# Pairing a minibinder with the strand and helices of a bacterial dehydrogenase

A β-strand offers backbone hydrogen bonds to almost any sequence that can lie beside it, so a binder must draw its specificity from side chains. On this bacterial short subunit dehydrogenase, such a strand lies near a largely nonpolar helical face, with arginines at one end of the site. The chemical problem is to satisfy backbone, hydrocarbon and charge in a single arrangement.

Target sequence: MSNSTVVVVTGVSSGIGRVAADKFAKRGCRVFGTVRNLQRATPLPGVELLEMDIGDDASVQFAIQSIIDRAKRIDVLVNNAGTSLIGAVEETAITEAASLFDTNVFGMLRTMQAVLPHMRTQRHGRIVNISSVLGFLPAPYMGLYSAQA

Starting binder, 89 residues: EEEEEFERYSRRVRRRLRRLLRKHGLRARFKIYREGDSVVVKVVFRKTTITLILNPDNPRSLDRYVSFLFRILRLVRKYNTGIRIYFIF

Predicted complex (target, then binder):
């Protein structure tokens, strides 16, 4: 049994999050992907899906603990949930976009708060936060977690 | 031209970061450099490196990113994790 890098990608129903989760899985990482509604989620080969709402502290804590119970560690967290909401807001007033951006940032803080204690114990971790309004991740930054294993 | 815009933006970022650190009594080192069309701010605090990849064409976001950085530094201070944190904007 080889040791796989454990990667959590939030918001993998579509877009950058789904592409990122797929790429990590194809590199041999053990990938967990979160979705708002597991029963309506489209399966992604090589990715273990679970339900999480970044707006709900209890949901985030439960989801992160479930991953720790199953994988014993989290090496990389990719915060991507909420980017689809940012994209939808681009069709509305800029003032409303700024307010919703702040709301999505608090969701990122929730997931970071949940994983940081585990990364402290591991003495290792990477957190990548995606907040691009354009909804893409430049290729050089996809390799930030590259294994030095 | 682009170098002048980079320097102007970098001075704004540096000023805001120094103000943030001073206001909250935080000690951190940072570098600002260009990488392609992005401005990269690398902050070293305790054992943790925090890297912000900023889009200089979106000046509205700077105050929000600096305010958000403060919240991140508080989390890092609490956990002292020695990890790498990236923000791509």
């Amino acid at each position: 049994m080889s040791n796989s890098t454990v990667v959590v990608v939030t918001g993998v129903s579509s877009g950058i999050g789904r592409v990122a989760a797929d790429k990590f899985a194809k590199r041999g990482c053990r990938v967990f992907g979160t979705v708002r509604n597991l029963q309506r989620a489209t399966p992604l080969p090589g990715v273990e899906l679970l339900e999480m709402d970044i707006g709900d502290d209890a949901s985030v804590q439960f989801a992160i603990q479930s991953i720790i119970d199953r994988a014993k560690r989290i090496d990389v967290l990719v915060n991507n949930a909420g980017t689809s909401l940012i994209g939808a807001v681009e069709e509305t007033a800029i003032t409303e976009a700024a307010s919703l951006f702040d709301t999505n940032v608090f969701g990122m803080l929730r997931t970071m708060q949940a994983v940081l204690p585990h990364m402290r114990t591991q003495r290792h971790g990477r957190i990548v936060n995606i907040s691009s309004v354009l909804g893409f991740l430049p290729a050089p930054y996809m390799g930030l977690y590259s294994a030095q294993a | 031209e682009e170098e002048e815009e980079f320097e102007r933006y970098s001075r704004r970022v540096r000023r805001r970061l120094r103000r943030l650190l001073r206001k909250h009594g935080l000690r951190a080192r940072f570098k600002i450099y260009r990488e392609g069309d992005s401005v990269v701010v690398k902050v070293v605090f305790r054992k943790t490196t925090i890297t912000l990849i900023l889009n200089p064409d979106n000046p509205r976001s700077l105050d929000r990113y600096v305010s958000f950085l403060f919240r991140i530094l508080r989390l890092v201070r609490k956990y002292n994790t020695g990890i790498r944190i990236y923000f791509i904007f």

All structures and binding outcomes here were computational estimates, and none was measured.

In the starting model, the binder's fourth strand paired with the target from Gly125 to Ser131, while its second helix lay along the target from Phe101 to Arg120. A script chose the mutations, applying each set to the running best, which at first was the starting binder.

## Trial 1: E35F/F89H

With E35F/F89H, the binder was predicted to bind far less strongly. Binder Glu35, on the first strand, had only grazed target Tyr141, and the terminal Phe89 had rested against target Ser131. The variant could not be placed reliably on the target, so no new contacts explained the loss, and it was discarded.

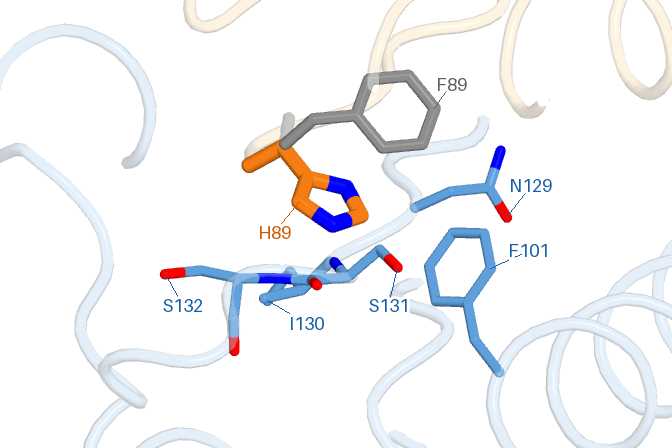
F89H near target Phe101 and Asn129 to Ser132, with the variant laid onto the earlier pose, the old side chain gray, the new one orange and target residues blue. Throughout, dashed lines are the polar contacts of just the one model drawn; some don't hold up in repeat predictions, and the text doesn't count them.

## Trial 2: I72L/R84L

The computed effect of I72L/R84L on binding was strongly unfavorable. The binder's helical Ile72 had packed against target Met112. Its Arg84 had paired through the backbone with target Gly125 and Ile127, close to the like charge of target Arg126. Leucine removed that charge, but no dependable arrangement emerged, leaving the cause unclear. Neither mutation was kept.

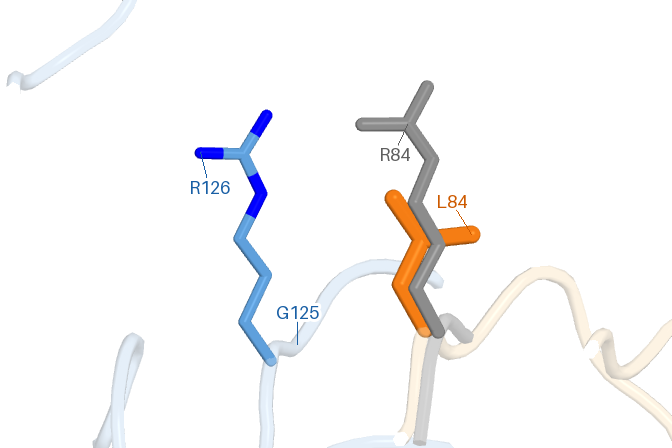
R84L beside target Gly125 and Arg126.

## Trial 3: E35L/F87Y

Once E35L/F87Y was introduced, the binder became a much weaker one in the prediction. Binder Phe87, on the pairing strand, had lain against target Met112 and Asn129. A hydroxyl may have been hard to accommodate there, but the binding geometry was too uncertain to separate that from the loss of binder Glu35. The starting design remained the running best.

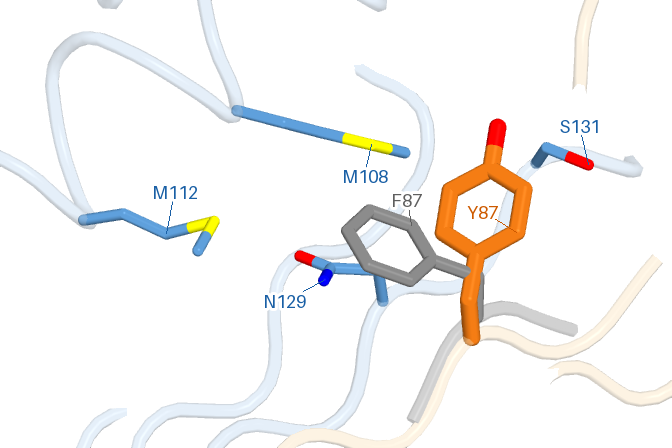
F87Y among target Met108, Met112, Asn129 and Ser131.

## Trial 4: G82P/R84E

G82P/R84E outperformed the running best in predicted binding. Binder Glu84 preserved the strand pairing and formed a salt bridge with target Arg126, turning a repulsion into an attraction. In the preceding loop, binder Pro82 packed against target Arg123, which glycine had scarcely reached. Binder Leu75 and Ile88 also gained contact with target Met112 and Pro138, respectively. Charge reversal was a plausible cause, though not an isolated one. Both mutations were carried forward.

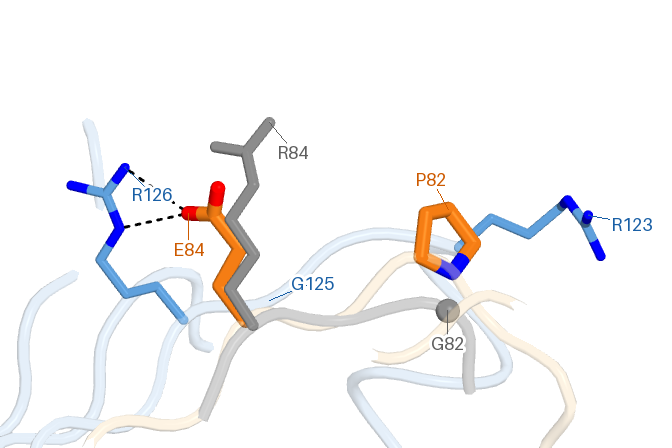
R84E and G82P with target Arg123, Gly125 and Arg126.

## Trial 5: S67F/Y86E

Next came S67F/Y86E, which badly hurt predicted binding. Binder Tyr86, in the middle of the pairing strand, had covered target Arg126, Val128 and Leu144. Glutamate kept the backbone bonds, bridged to Arg126 and touched target Tyr141, but gave up the ring's original packing. On the binder's helix, Phe67 only brushed target Val105. The new ion pair apparently did not repay the lost nonpolar contact, and the variant was dropped.

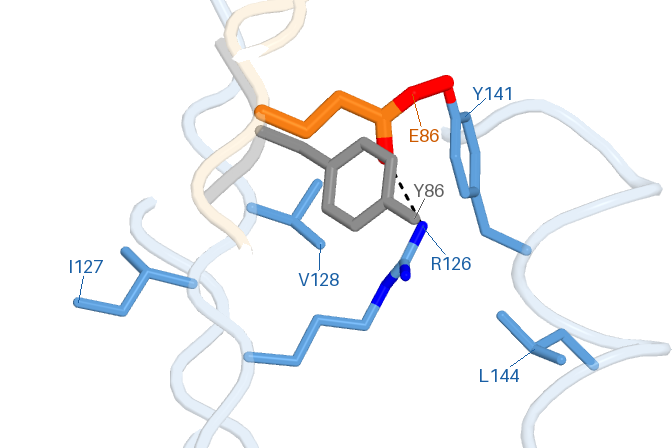
Y86E with target Arg126, Ile127, Val128, Tyr141 and Leu144.

## Trial 6: S38H/Y86E

S38H/Y86E lowered the modelled affinity. On the binder's second strand, Ser38 had just reached target Pro138, whereas histidine found no lasting partner. Binder Glu86 bridged to target Arg126, retained Val128 and hydrogen-bonded to Tyr145, but lost Leu144. Binder contacts with target Arg123 and Pro138 also disappeared. Polar gains again seemed a poor exchange for packing, and the running best stood.

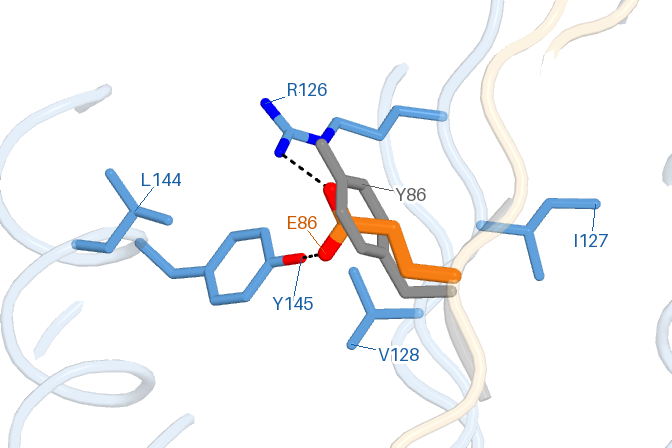
Y86E with target Arg126, Ile127, Val128, Leu144 and Tyr145.

## Trial 7: R64N/Y86E

Carrying R64N/Y86E, the binder was expected to bind less strongly. The long side chain of binder Arg64 had lain on target Phe101, which the shorter asparagine hardly reached. Binder Glu86 again paired with target Arg126 while leaving Leu144 uncovered. Losses with different partner mutations increasingly implicated the removal of the tyrosine. This pair was also set aside.

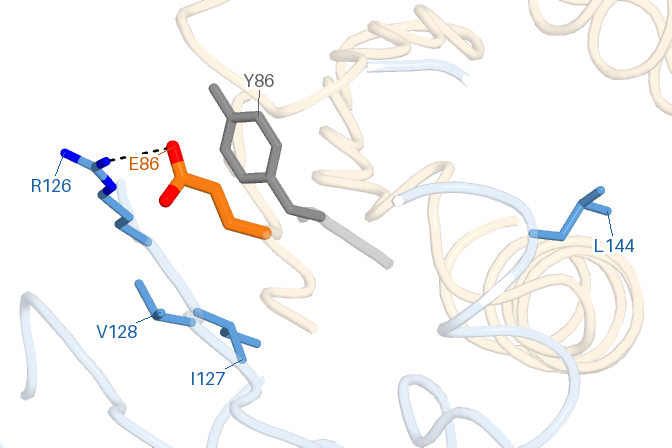
Y86E beside target Arg126, Ile127, Val128 and Leu144.

## Trial 8: E35K/I88K

The predicted effect of E35K/I88K was unfavorable. In the running best, binder Glu35 packed on target Pro140 and hydrogen-bonded to Tyr141, and lysine did neither. Binder Lys88 lost isoleucine's packing on target Leu137 and Pro138, along with the backbone pairing to Ser131. The binder shifted, and its Tyr86 left target Leu144. A flexible, charged side chain probably suited this nonpolar loop poorly, though either lysine could have contributed. Neither was retained.

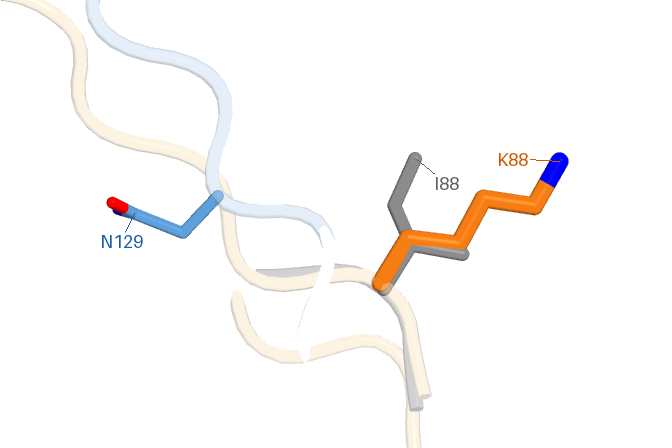
I88K near target Asn129, with the old binder laid onto the new pose.

## Trial 9: Y79N/E84R

Y79N/E84R made the binder weaker in the calculation. At the end of the binder's helix, Tyr79 had covered target Leu116 and Pro117, while asparagine merely grazed Arg120. Binder Arg84 restored the like-charge encounter with target Arg126. This agreed with a preference for an acid at position 84, although the simultaneous loss of the ring prevented a clean test. The running best was unchanged.

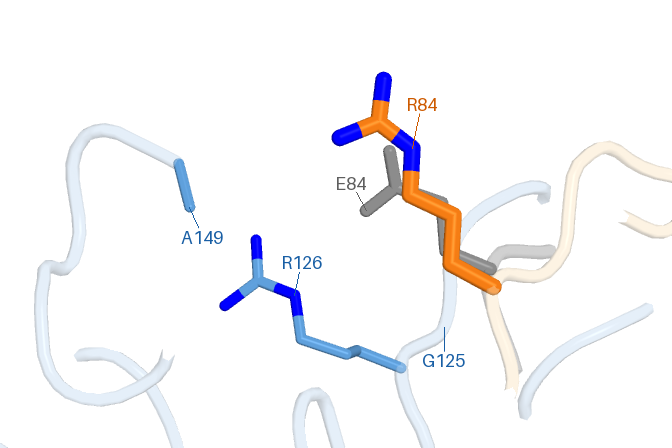
E84R with target Gly125, Arg126 and Ala149.

## Trial 10: R64Q/I72M

R64Q/I72M performed much like the running best in predicted binding. Binder Met72 packed on target Met112 as isoleucine had, a conservative exchange of nonpolar side chains. Binder Gln64 gave up most of arginine's contact with target Phe101. Unless the effects cancelled, these helix positions had some latitude. The mutations were not adopted.

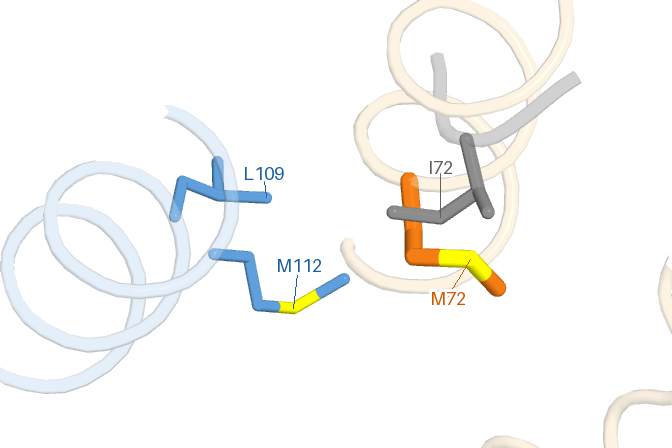
I72M beside target Leu109 and Met112.

## Trial 11: E35R/R71E

The pair E35R/R71E hurt computed binding. Binder Arg35 lost the contacts with target Pro140 and Tyr141, as lysine had. On the helix, binder Glu71 packed against target Leu109, which arginine had touched only lightly, but binder Leu75 and Ile88 lost target Met112 and Pro138, respectively. The loss at position 35 was a likely contributor, though an acid facing leucine may also have been costly. The variant was discarded.

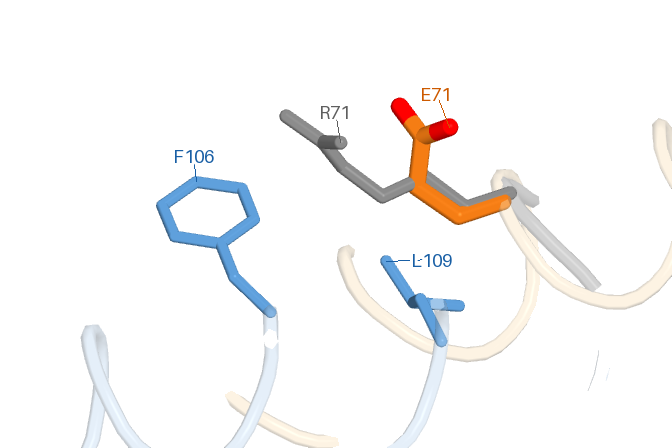
R71E near target Phe106 and Leu109.

## Trial 12: T81Y/E84D

T81Y/E84D sharply lowered the predicted affinity. In the binder's loop, Tyr81 kept threonine's contact with target Arg120 and added Arg123. Binder Asp84 preserved both the backbone pairing and the salt bridge to target Arg126. The contacts did not explain so large a loss. Aspartate's shorter reach and low strand propensity were possible causes, as was the bulk of tyrosine. Neither mutation was carried forward.

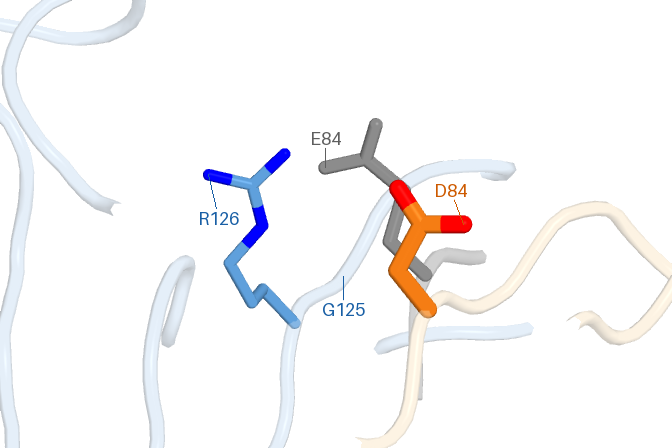
E84D beside target Gly125 and Arg126.

## Trial 13: E84D/Y86V

Edited by E84D/Y86V, the binder was predicted to bind less strongly. Binder Asp84 again held target Arg126. Binder Val86 kept the strand pairing and packed on target Val128 and Tyr145, but no longer reached Arg126 or Leu144. Valine suits β-strands, so its small size was a likelier problem than its backbone preference, with aspartate's share unresolved. The running best stayed in place.

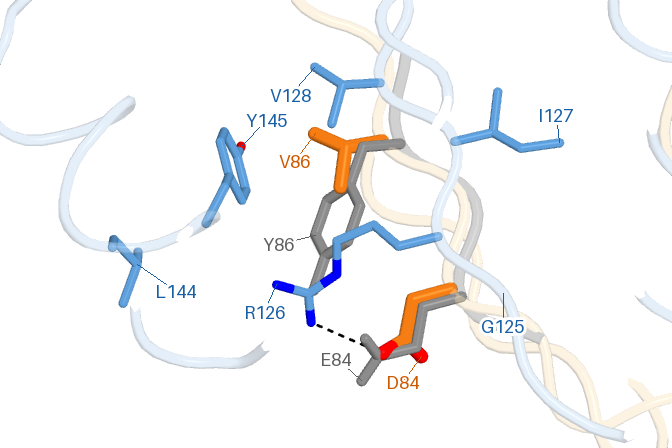
Y86V and E84D with target Gly125 to Val128, Leu144 and Tyr145.

## Trial 14: Y79K/I83A

The computed effect of Y79K/I83A was essentially null. Binder Lys79 traded target Leu116 and Pro117 for Arg120, to which binder Thr81 gained a hydrogen bond. At the start of the pairing strand, binder Ala83 lost isoleucine's packing on target Met119. This end of the interface seemed tolerant, suggesting that the charge reversal had mattered more than the lost ring in trial 9. The pair was not adopted.

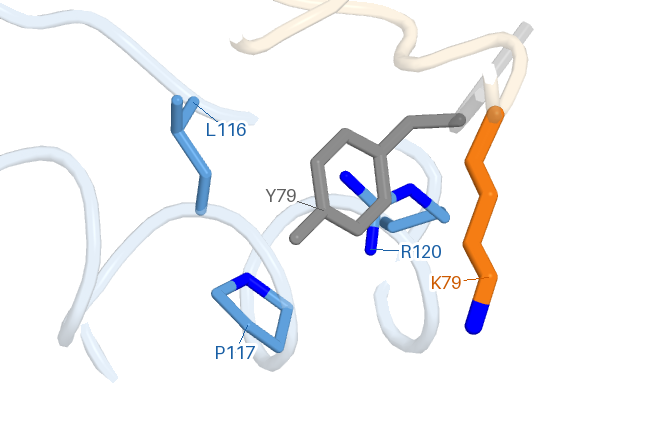
Y79K with target Leu116, Pro117 and Arg120.

## Trial 15: E35Q/Y86V

Once E35Q/Y86V was introduced, the modelled binder became weaker. Despite its similar shape, binder Gln35 did not maintain glutamate's contacts with target Pro140 and Tyr141. Binder Val86 kept its backbone pairing but none of tyrosine's packing. A new contact between binder Phe87 and target Met108 apparently did not compensate, and the variant was dropped.

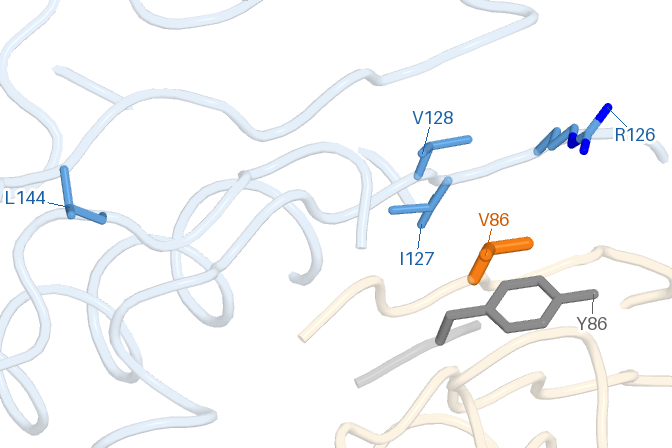
Y86V beside target Arg126, Ile127, Val128 and Leu144.

## Trial 16: P82E/F89T

In predicted binding, P82E/F89T outperformed the running best. Binder Glu82 packed on target Arg123 as proline had, now placing a negative charge near it. At the terminus, binder Thr89 only skimmed target Ser131 and Ser132, while binder Phe87 gained contact with Ser131. Better charge matching or a smaller, strand-favoring terminal residue could have accounted for the gain. Both mutations entered the running best.

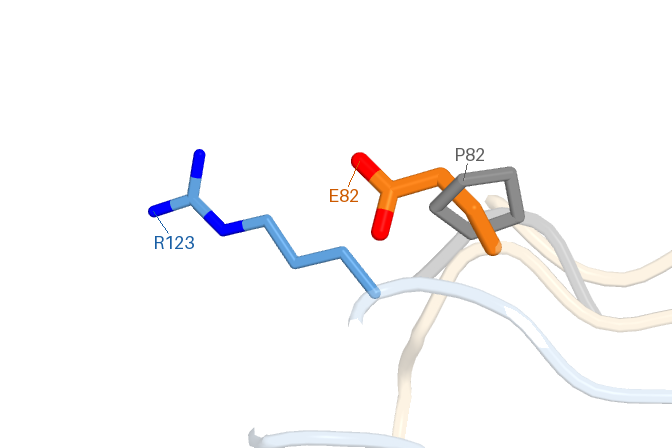
P82E beside target Arg123.

## Trial 17: F68T/Y86E

F68T/Y86E greatly hurt predicted binding. From the binder's helix, Phe68 had reached target Val105, Met108, Leu109 and Asn129, whereas threonine barely met Val105. Binder Glu86 again exchanged its packing for a salt bridge with target Arg126. Removing aromatic rings from both helix and strand probably hollowed out the interface, despite some new contacts nearby. The variant was discarded.

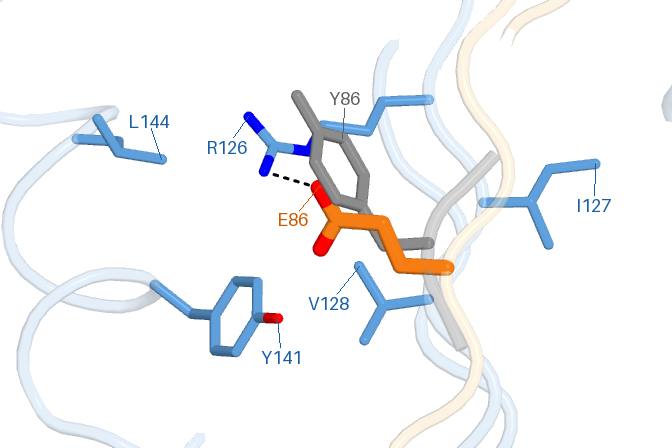
Y86E among target Arg126, Ile127, Val128, Tyr141 and Leu144.

## Trial 18: S38H/R71H

S38H/R71H raised the computed affinity. Binder His38 packed on target Pro138, where serine had made no lasting contact. Binder His71 kept target Leu109 but released Phe106. The binder's sheet also engaged further, with Tyr33 hydrogen-bonding to target Tyr141, Thr51 packing on that ring, and Glu35 reaching target Pro138. His38 had found no partner in trial 6, so its contact seemed to depend on context, and neither histidine could take sole credit. Both were carried forward.

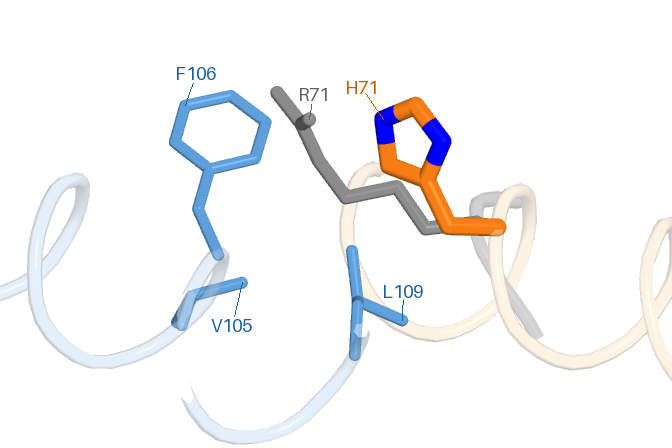
R71H with target Val105, Phe106 and Leu109.

## Trial 19: S67F/Y86E

On this updated background, S67F/Y86E was expected to make binding far weaker. Binder Glu86 bridged to target Arg126 but lost tyrosine's packing, which now included target Tyr141. The binder shifted, bringing its Phe67 against target Met142 and Tyr145 and breaking the contacts of its Tyr33, Glu35 and His38 with target Tyr141 and Pro138. The new packing apparently could not replace the old arrangement, and the variant was dropped.

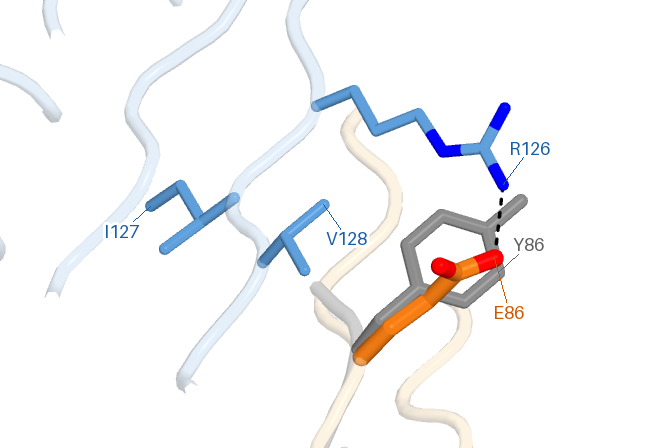
Y86E near target Arg126, Ile127 and Val128, with the old binder laid onto the new pose.

## What this target wants from a binder

The overall best design came from trial 18 and differed from the start by S38H/R71H/G82E/R84E/F89T. It was predicted to bind far better than the starting binder, with a confidently modelled interface.

Final sequence: EEEEEFERYSRRVRRRLRRLLRKHGLRARFKIYREGDHVVVKVVFRKTTITLILNPDNPRSLDRYVSFLFHILRLVRKYNTEIEIYFIT

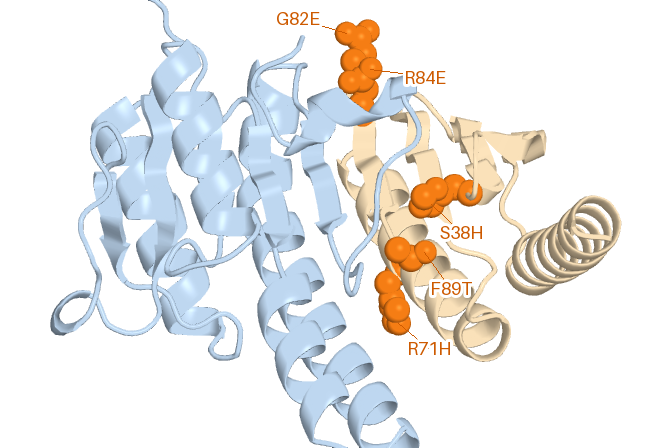
The whole final complex, with the target pale blue, the binder pale orange and side chains that differ from the start shown as orange spheres.

The predictions favored a binder strand that paired through positions 84, 86 and 88 with the target from Gly125 to Ser131. They favored glutamates at binder positions 82 and 84, which in the final model formed salt bridges with target Arg123 and Arg126. Further along, they favored a large aromatic at binder position 86, covering target Val128, Tyr141 and Leu144, and a branched hydrophobe at 88 against target Leu137.

On the binder's helix, Phe68 appeared to anchor the nonpolar face around target Val105, Met108, Leu109 and Met112, supported by binder His71 and Leu75. On the binder's sheet, Tyr33, Glu35, His38, Thr51 and Ile53 enclosed the target's Pro138 to Tyr141 region. Binder positions 64, 72, 79 and 83 accepted some substitutions with little predicted change.

Because mutations always came in pairs, these preferences remained inferences. The predictions argued against a positive charge facing target Arg126, shortening binder Glu84, placing lysine at binder position 88, and replacing binder Glu35 or Phe68. Most consistently, they disfavored giving up binder Tyr86, even in exchange for a salt bridge.